# Designing a minibinder against an EVE domain-containing protein

The target is an EVE domain-containing protein from the Terrabacteria group.

Target sequence: MRTWIFQANPNKYQIHESLQLEKREYWNLRQHAKEVQIGDRILIWICGKDAGIYATGKVITESSIMPDSDVGLSYWITKRDGLQPIARVLVEYDRVLIDKPLLKAFIQCDPALWNLKILSAPRRTNFAVTAEEWKAISTWLDLK

Starting binder sequence: MSEKVREVLREAVEELNEIYEEYAEKIDDDEEAMMEYIFKERKASLKQKEKLADLMEGHEEIREKYEEAIEELKEVIKELEEELSS

All structures and outcomes here are computed from a structural model, so they are plausible predictions that no measurement has confirmed.

## Helices 1 and 2 across the target surface

Problem 1. How does the starting binder respond to p.Asn17His, p.Tyr20Gln, p.Ile38Ser and p.Glu81Gln?

Solution. It is predicted to bind far more weakly, and the starting design remains the running best. Originally, binder Asn17 hydrogen-bonds to target Asp50, while binder Tyr20 lies against target Gly48 and Lys49 and bonds to Asn11. Binder Ile38 only grazes target Pro122, and binder Glu81 has no lasting contact. The variant cannot be placed reliably, so the damaging change is unknown.

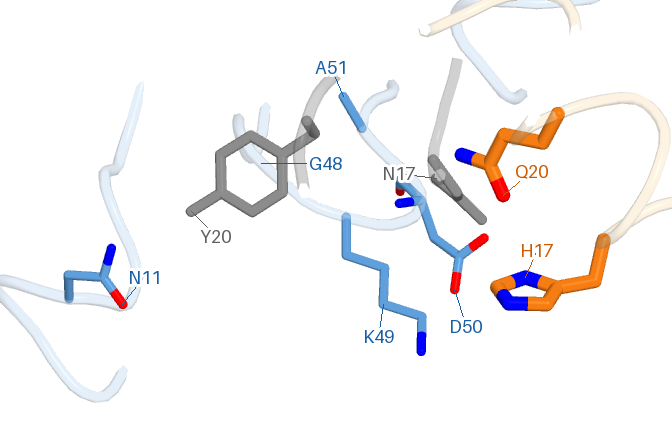
Binder p.Tyr20Gln and p.Asn17His are overlaid on the earlier pose near target Asn11, Lys49 and Asp50, with old side chains gray, new ones orange and target residues blue. The close-ups each come from a single predicted structure, whose polar contacts are dashed; only those that persist from model to model count as bonds in the text.

Problem 2. What follows from p.Leu16Phe in helix 1 and p.Met34Trp in helix 2?

Solution. The pair is predicted to stabilize the complex greatly, and both enter the running best. Binder Leu16 touches target Ala105, whereas Phe16 also reaches Lys104. Binder Trp34 adds target Pro122 to the Arg123 contact that methionine makes. The broad rings probably bury more surface, though their contributions cannot be separated. Hydrogen bonds to target Gln108 also shift from binder Glu41 and Lys49 to binder Ser45 and Gln48.

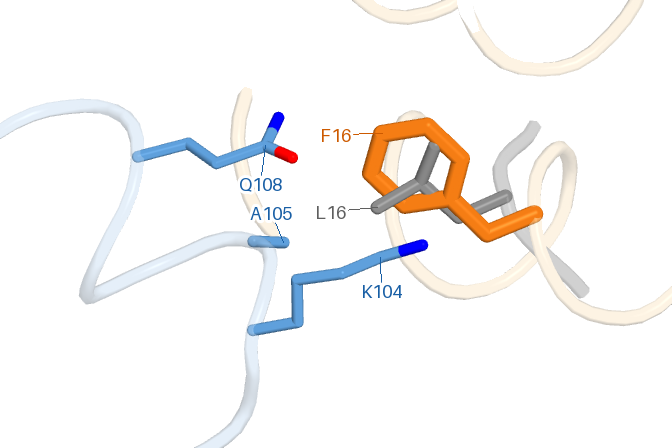
Binder p.Leu16Phe appears beside target Lys104, Ala105 and Gln108.

Problem 3. How do p.Val13Ser, p.Glu41Gln, p.Arg42Gln and p.Tyr66Arg fare?

Solution. The calculation strongly disfavors them. At binder position 13, the small, polar serine loses most of valine's packing against target Leu103. Neutral binder Gln41 reduces a salt bridge with target Lys104 to a hydrogen bond, and binder Gln42 loses a bond to the target Leu119 backbone. Binder Arg66 touches target Pro111 but gives up tyrosine's contacts with Cys109 and Trp114. Any of these losses could matter.

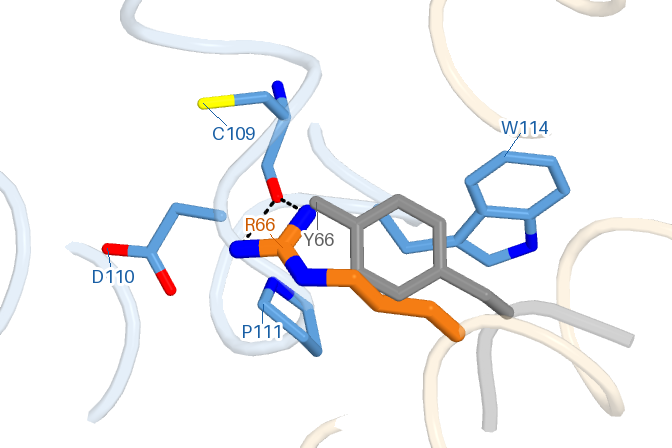
Binder p.Tyr66Arg is shown with target Cys109, Pro111 and Trp114.

Problem 4. What happens with p.Phe16Leu and p.Tyr66Gln?

Solution. Predicted binding is much weaker, with no dependable placement. In the running best, binder Phe16 covers target Lys104 and Ala105, while binder Tyr66, in helix 3, rests on target Trp114 and bonds to the Cys109 backbone. Removing both rings may loosen two patches at once.

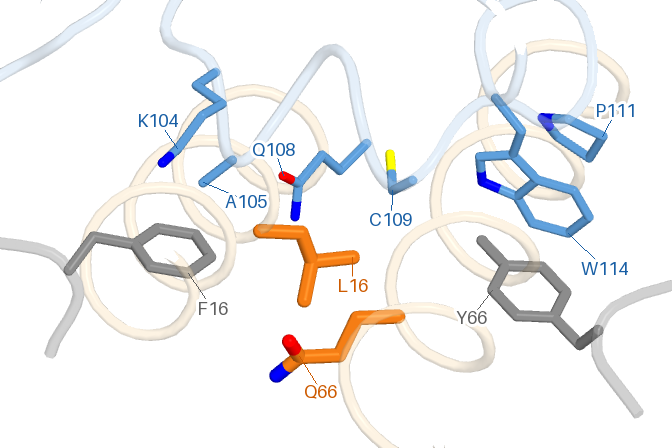
Binder p.Phe16Leu and p.Tyr66Gln are overlaid on the earlier pose near target Lys104, Ala105, Cys109 and Trp114.

Problem 5. Where do p.Glu22Lys and p.Trp34Met leave the design?

Solution. It is inferior by the score, so Trp34 stays. Binder Met34 holds target Arg123 but loses Pro122, and binder position 22 has no persistent contact with either side chain. The lost proline packing may contribute, but the accompanying charge reversal prevents a verdict on methionine itself.

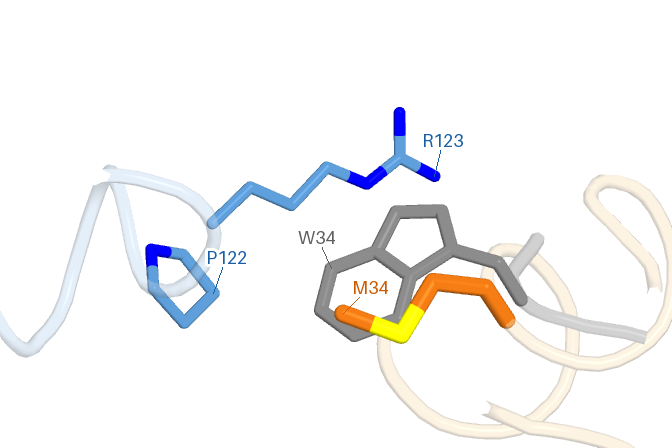
Binder p.Trp34Met appears beside target Pro122 and Arg123.

## The target loops around Asp50 and Arg123

Problem 6. What is the effect of p.Glu14Asp, p.Phe16Leu, p.Asn17Glu and p.Trp34Met?

Solution. They are predicted to destabilize the complex severely, leaving its arrangement uncertain. Both rings from round 2 disappear. Binder Glu17 also puts a negative charge where asparagine bonds to the side chain and backbone of target Asp50, which plausibly causes repulsion. Binder Glu14 has no regular target partner to lose.

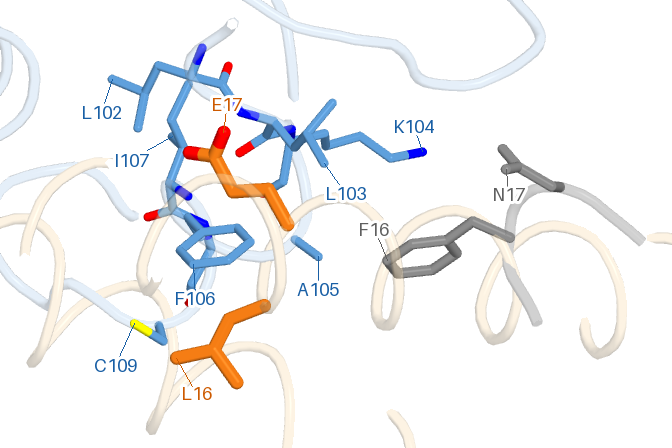
Binder p.Asn17Glu and p.Phe16Leu are overlaid on the earlier pose beside target Leu102 through Cys109.

Problem 7. How does the running best respond to p.Asn17Glu, p.Tyr20Phe, p.Trp34Gly and p.Gln48Lys?

Solution. The variant is heavily disfavored by the calculation. Its contacts are uncertain, so explanations rest on the old ones. Binder Phe20 lacks tyrosine's hydroxyl for bonding to target Asn11, and binder Gly34 has no side chain to cover target Pro122 and Arg123. Charges also replace the binder amides at 17 and 48, which bond to target Asp50 and Gln108, respectively.

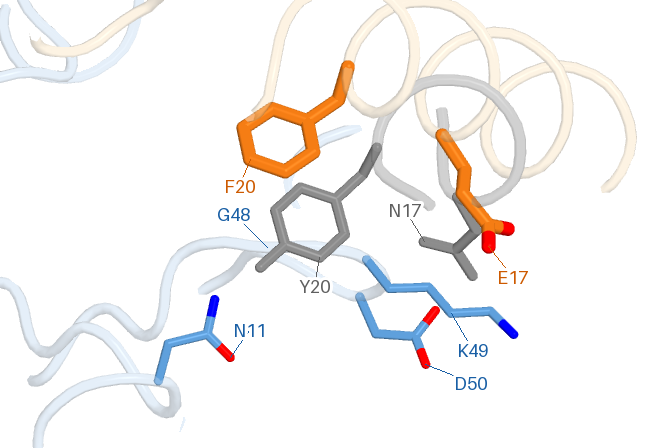
Binder p.Asn17Glu and p.Tyr20Phe are shown with target Asn11, Gly48, Lys49 and Asp50.

Problem 8. What if p.Asn17Glu, p.Trp34Gly and p.Gln48Lys come with p.Glu31Leu?

Solution. Predicted binding is again far weaker, and no clear binding position emerges. Keeping binder Tyr20 does not rescue this set. In helix 2, binder Glu31 forms a salt bridge with target Arg123 that leucine cannot reproduce, and glycine may also weaken the helix.

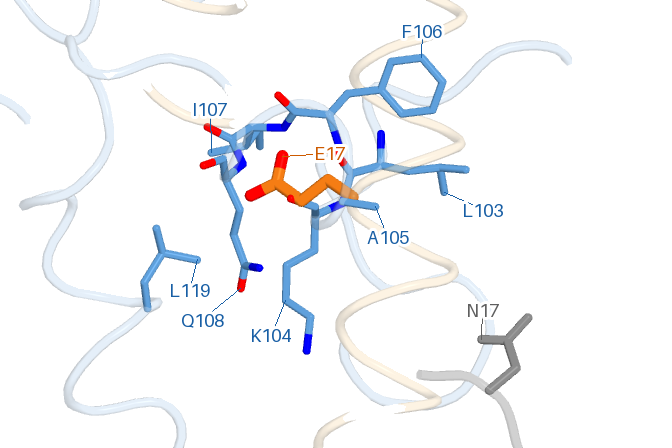
Binder p.Asn17Glu is overlaid on the earlier pose, with target Leu103 through Gln108 drawn.

Problem 9. What do p.Leu9Met and p.Glu31Trp do?

Solution. They make the design far inferior by the score, so the round 2 design remains the running best. Binder Met9 keeps leucine's contacts with target Phe106 and Cys109. Binder Trp31 loses the salt bridge to target Arg123 and finds no replacement. That loss is the more visible explanation, although flexible methionine could carry its own cost.

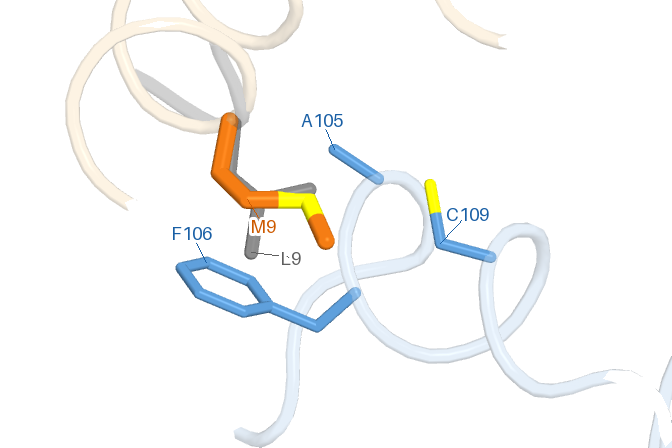
Binder p.Leu9Met appears beside target Ala105, Phe106 and Cys109.

Problem 10. How do p.Asn17His and p.Lys49Leu fare?

Solution. The variant is predicted to bind more tightly and becomes the running best. Binder His17 keeps contact with target Lys49 and a hydrogen bond to Asp50, but loses the backbone bond. Binder position 49 switches from target Trp114 to Cys109, a plausible partner for nonpolar leucine. Elsewhere, binder Leu9 and Val13 gain packing on target Trp140 and Phe106, respectively, while hydrogen bonds to target Asn9 and Asn11 disappear. Added hydrophobic contact may outweigh those losses, but neither mutation is tested alone.

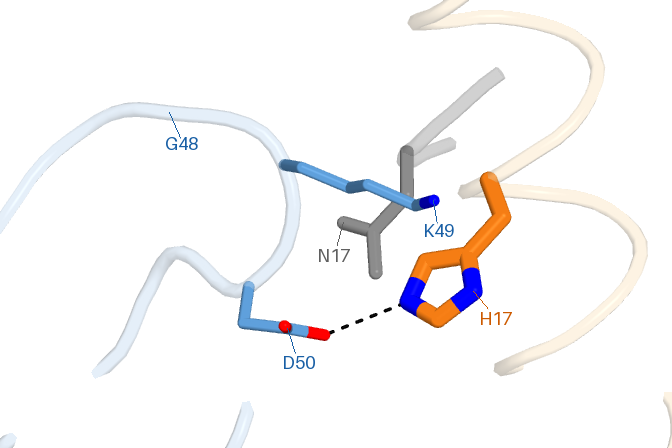
Binder p.Asn17His is shown with target Gly48, Lys49 and Asp50.

## The target helix around Gln108 and nearby prolines

Problem 11. What follows from p.Ile38Leu and p.Tyr66Val?

Solution. A large destabilization is predicted, without a trustworthy bound structure. Beforehand, binder Ile38 sits against target Pro122 and binder Tyr66 against target Pro111. Both replacements are hydrophobic, but leucine branches differently from isoleucine and valine is much shorter than tyrosine. Shape and reach may therefore matter at one or both prolines.

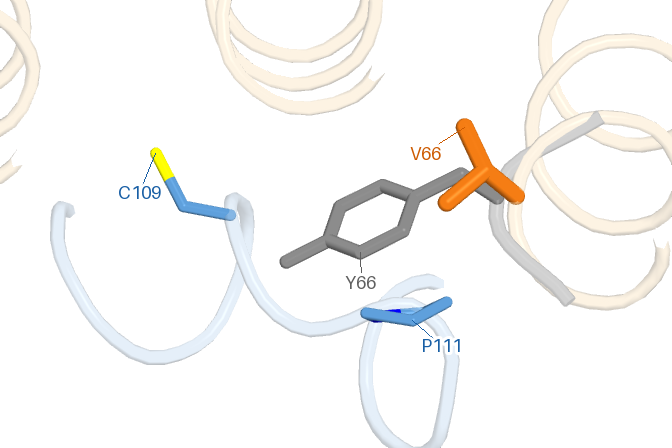
Binder p.Tyr66Val is overlaid on the earlier pose near target Cys109 and Pro111.

Problem 12. What is the effect of p.Phe16Trp, p.Ile38Met, p.Leu49Thr and p.Ala69Leu?

Solution. The calculation strongly disfavors the set and cannot settle its position. Binder Phe16 fits against target Lys104, Ala105 and Gln108, and binder Ala69 against target Pro111 and Trp114, so larger residues might crowd either site. The other two mutations alter the binder side chains that meet target Pro122 and Cys109.

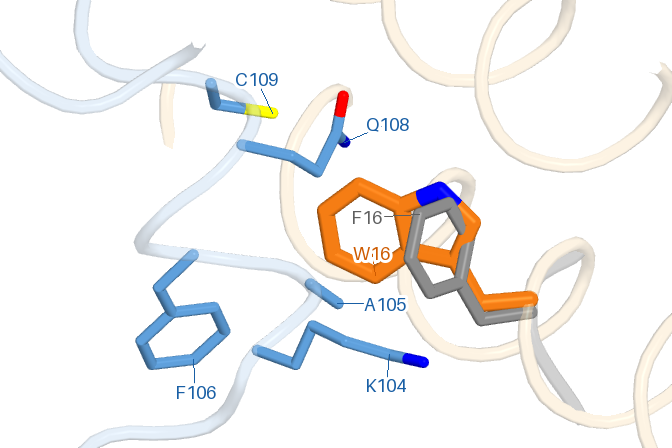
Binder p.Phe16Trp is overlaid on the earlier pose near target Lys104, Ala105 and Gln108.

Problem 13. What happens with just p.Phe16Trp and p.Ile38Met?

Solution. Predicted binding is still much weaker, and placement remains uncertain. This pair does the damage even with binder Leu49 and Ala69 intact. Tryptophan may be too bulky against the target helix, or methionine may fit target Pro122 less well than isoleucine.

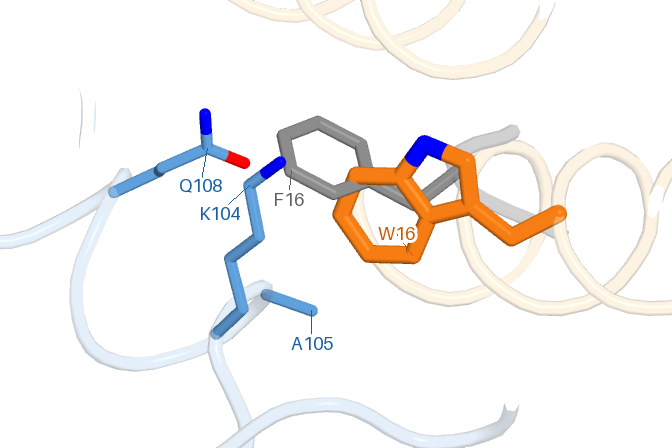
Binder p.Phe16Trp appears beside target Lys104, Ala105 and Gln108.

Problem 14. How do the helix 2 mutations p.Arg42Phe and p.Ser45Asn fare?

Solution. By the score, the pair is inferior. Binder Phe42 trades arginine's hydrogen bond with the target Trp114 backbone for packing against Ser120. Binder Asn45 still touches target Gln108, but bonds to its backbone where serine bonds to its side chain. The new contacts apparently fail to repay these changes, and binder Phe16 also loses target Lys104.

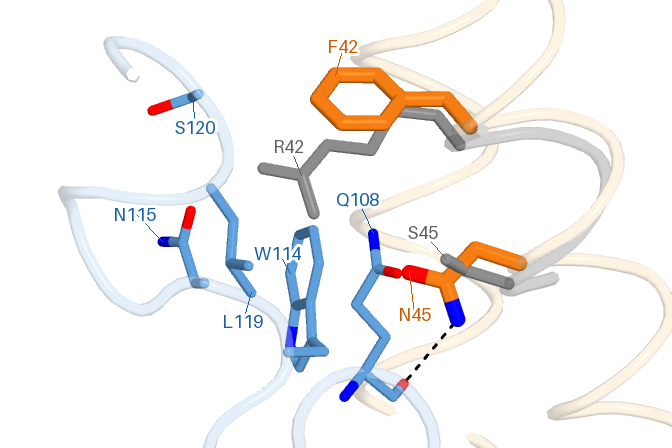
Binder p.Arg42Phe and p.Ser45Asn are shown with target Gln108, Trp114 and Ser120.

Problem 15. Where do p.Gln48Phe and p.Tyr66Val leave the design?

Solution. It is predicted to bind far more weakly, and its new contacts cannot be assigned. Binder Gln48 lies against target Cys109, where a rigid ring might fit poorly. Valine at binder position 66 recurs from round 11, which suggests, without proving, that tyrosine's contact with target Pro111 matters.

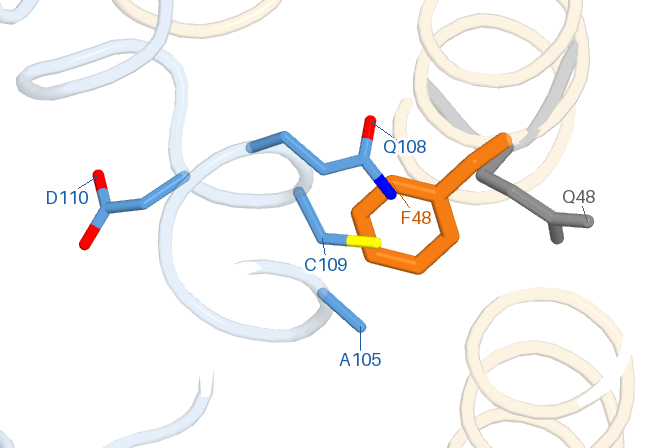
Binder p.Gln48Phe is overlaid on the earlier pose near target Ala105, Gln108 and Cys109.

Problem 16. What do p.Phe16Leu and p.His17Glu do?

Solution. They are predicted to destabilize the complex greatly. Binder Leu16 only brushes target Gln108, giving up the ring's packing there and on Lys104 and Ala105. Binder Glu17 still meets target Lys49 but loses the hydrogen bond to Asp50, as expected of two acidic side chains.

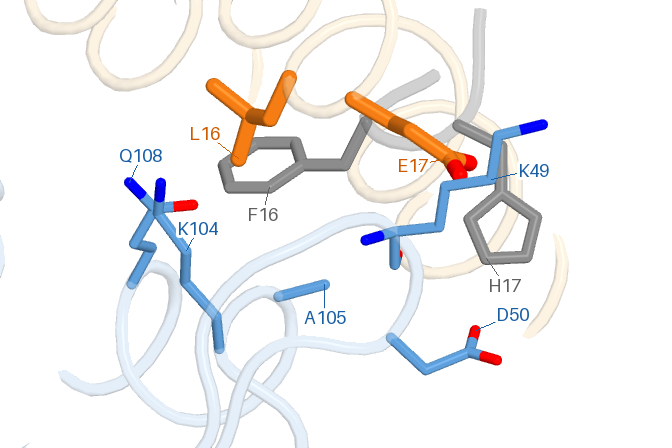
Binder p.Phe16Leu and p.His17Glu appear with target Lys49, Asp50, Lys104, Ala105 and Gln108.

## Helix 2 and the target's Pro122 loop

Problem 17. What follows from p.Trp34Met and p.Arg42Val?

Solution. The variant is far inferior by the score, leaving the round 10 design as the running best. Binder Met34 preserves contact with both target Pro122 and Arg123. Binder Val42, short and nonpolar, loses the bond to the target Trp114 backbone, and binder Lys65 parts from target Pro111. These contacts point toward the loss of arginine as the likelier cause.

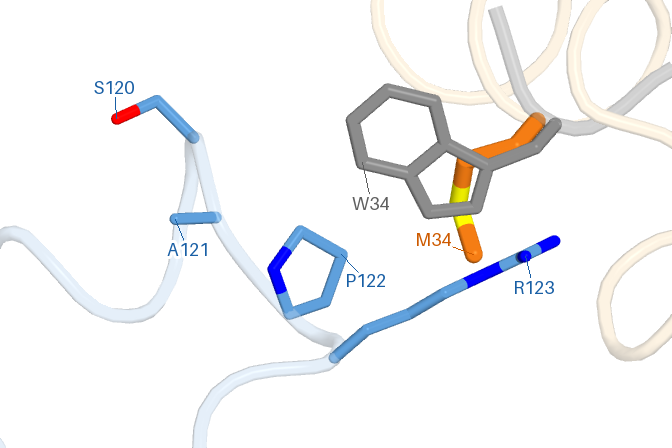
Binder p.Trp34Met is shown with target Ser120 through Arg123.

Problem 18. How does p.Trp34Met fare alongside p.Arg6Lys, p.Glu15Lys and p.Lys43Glu?

Solution. The calculation favors this combination, and all four mutations are kept. Like tryptophan, binder Met34 covers target Pro122 and Arg123. That arginine gains packing from binder Glu31 and a hydrogen bond from the binder Asp28 backbone, while binder Tyr37 loses its bond to target Lys104. Binder positions 6, 15 and 43 make no sustained target contact before or after, so contacts leave their role unexplained. Tryptophan at 34 is evidently dispensable in this setting.

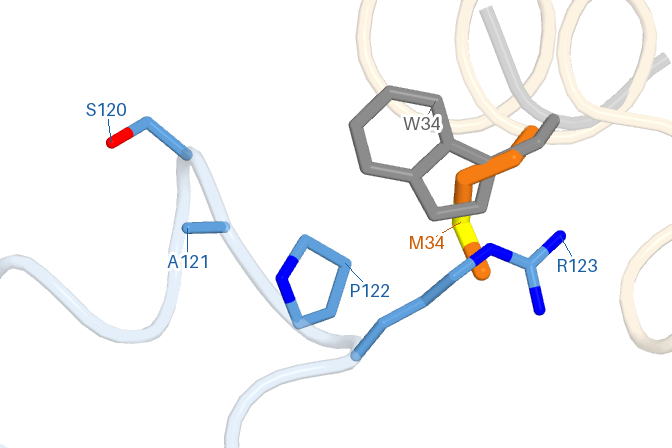
Binder p.Trp34Met appears beside target Ser120, Ala121, Pro122 and Arg123.

## The whole interface

The round 18 design is the best overall, with a confidently modelled interface and much stronger predicted binding than the start. It carries p.Arg6Lys, p.Glu15Lys, p.Leu16Phe, p.Asn17His, p.Lys43Glu and p.Lys49Leu, with position 34 back at methionine.

Final binder sequence: MSEKVKEVLREAVEKFHEIYEEYAEKIDDDEEAMMEYIFKEREASLKQLEKLADLMEGHEEIREKYEEAIEELKEVIKELEEELSS

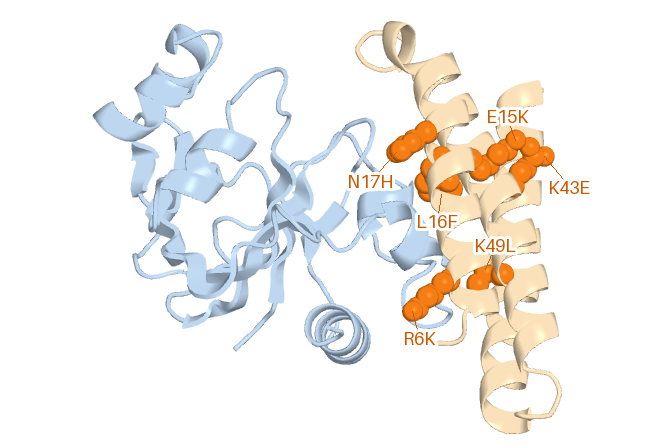
The final complex shows the target in pale blue and the binder in pale orange, with side chains that differ from the start as orange spheres.

Every round combines mutations, so preferences at single positions are inferences. The predictions favor a largely hydrophobic face against target Leu103 through Cys109, with phenylalanine at binder position 16 supported by aliphatic Leu9, Val13, Leu49 and Leu52. They also favor covering the target's prolines: binder Tyr66 and Ala69 meet Pro111, while binder Ile38 and methionine or tryptophan at 34 meet Pro122.

Around this packing, the favored designs match the target's polar groups. Binder Glu31 and Glu41 pair with target Arg123 and Lys104, respectively. Binder Arg42 reaches the target backbone, binder Ser45 bonds to target Gln108, and histidine or asparagine at binder position 17 bonds to target Asp50. Nearby, binder Tyr20 covers target Gly48 and Lys49.

The predictions disfavor combinations that put glutamate at binder position 17, exchange Phe16 for leucine or tryptophan, or place glycine at 34. The same holds for those that replace binder Ile38 or Tyr66, or remove the charges at 31, 41 or 42.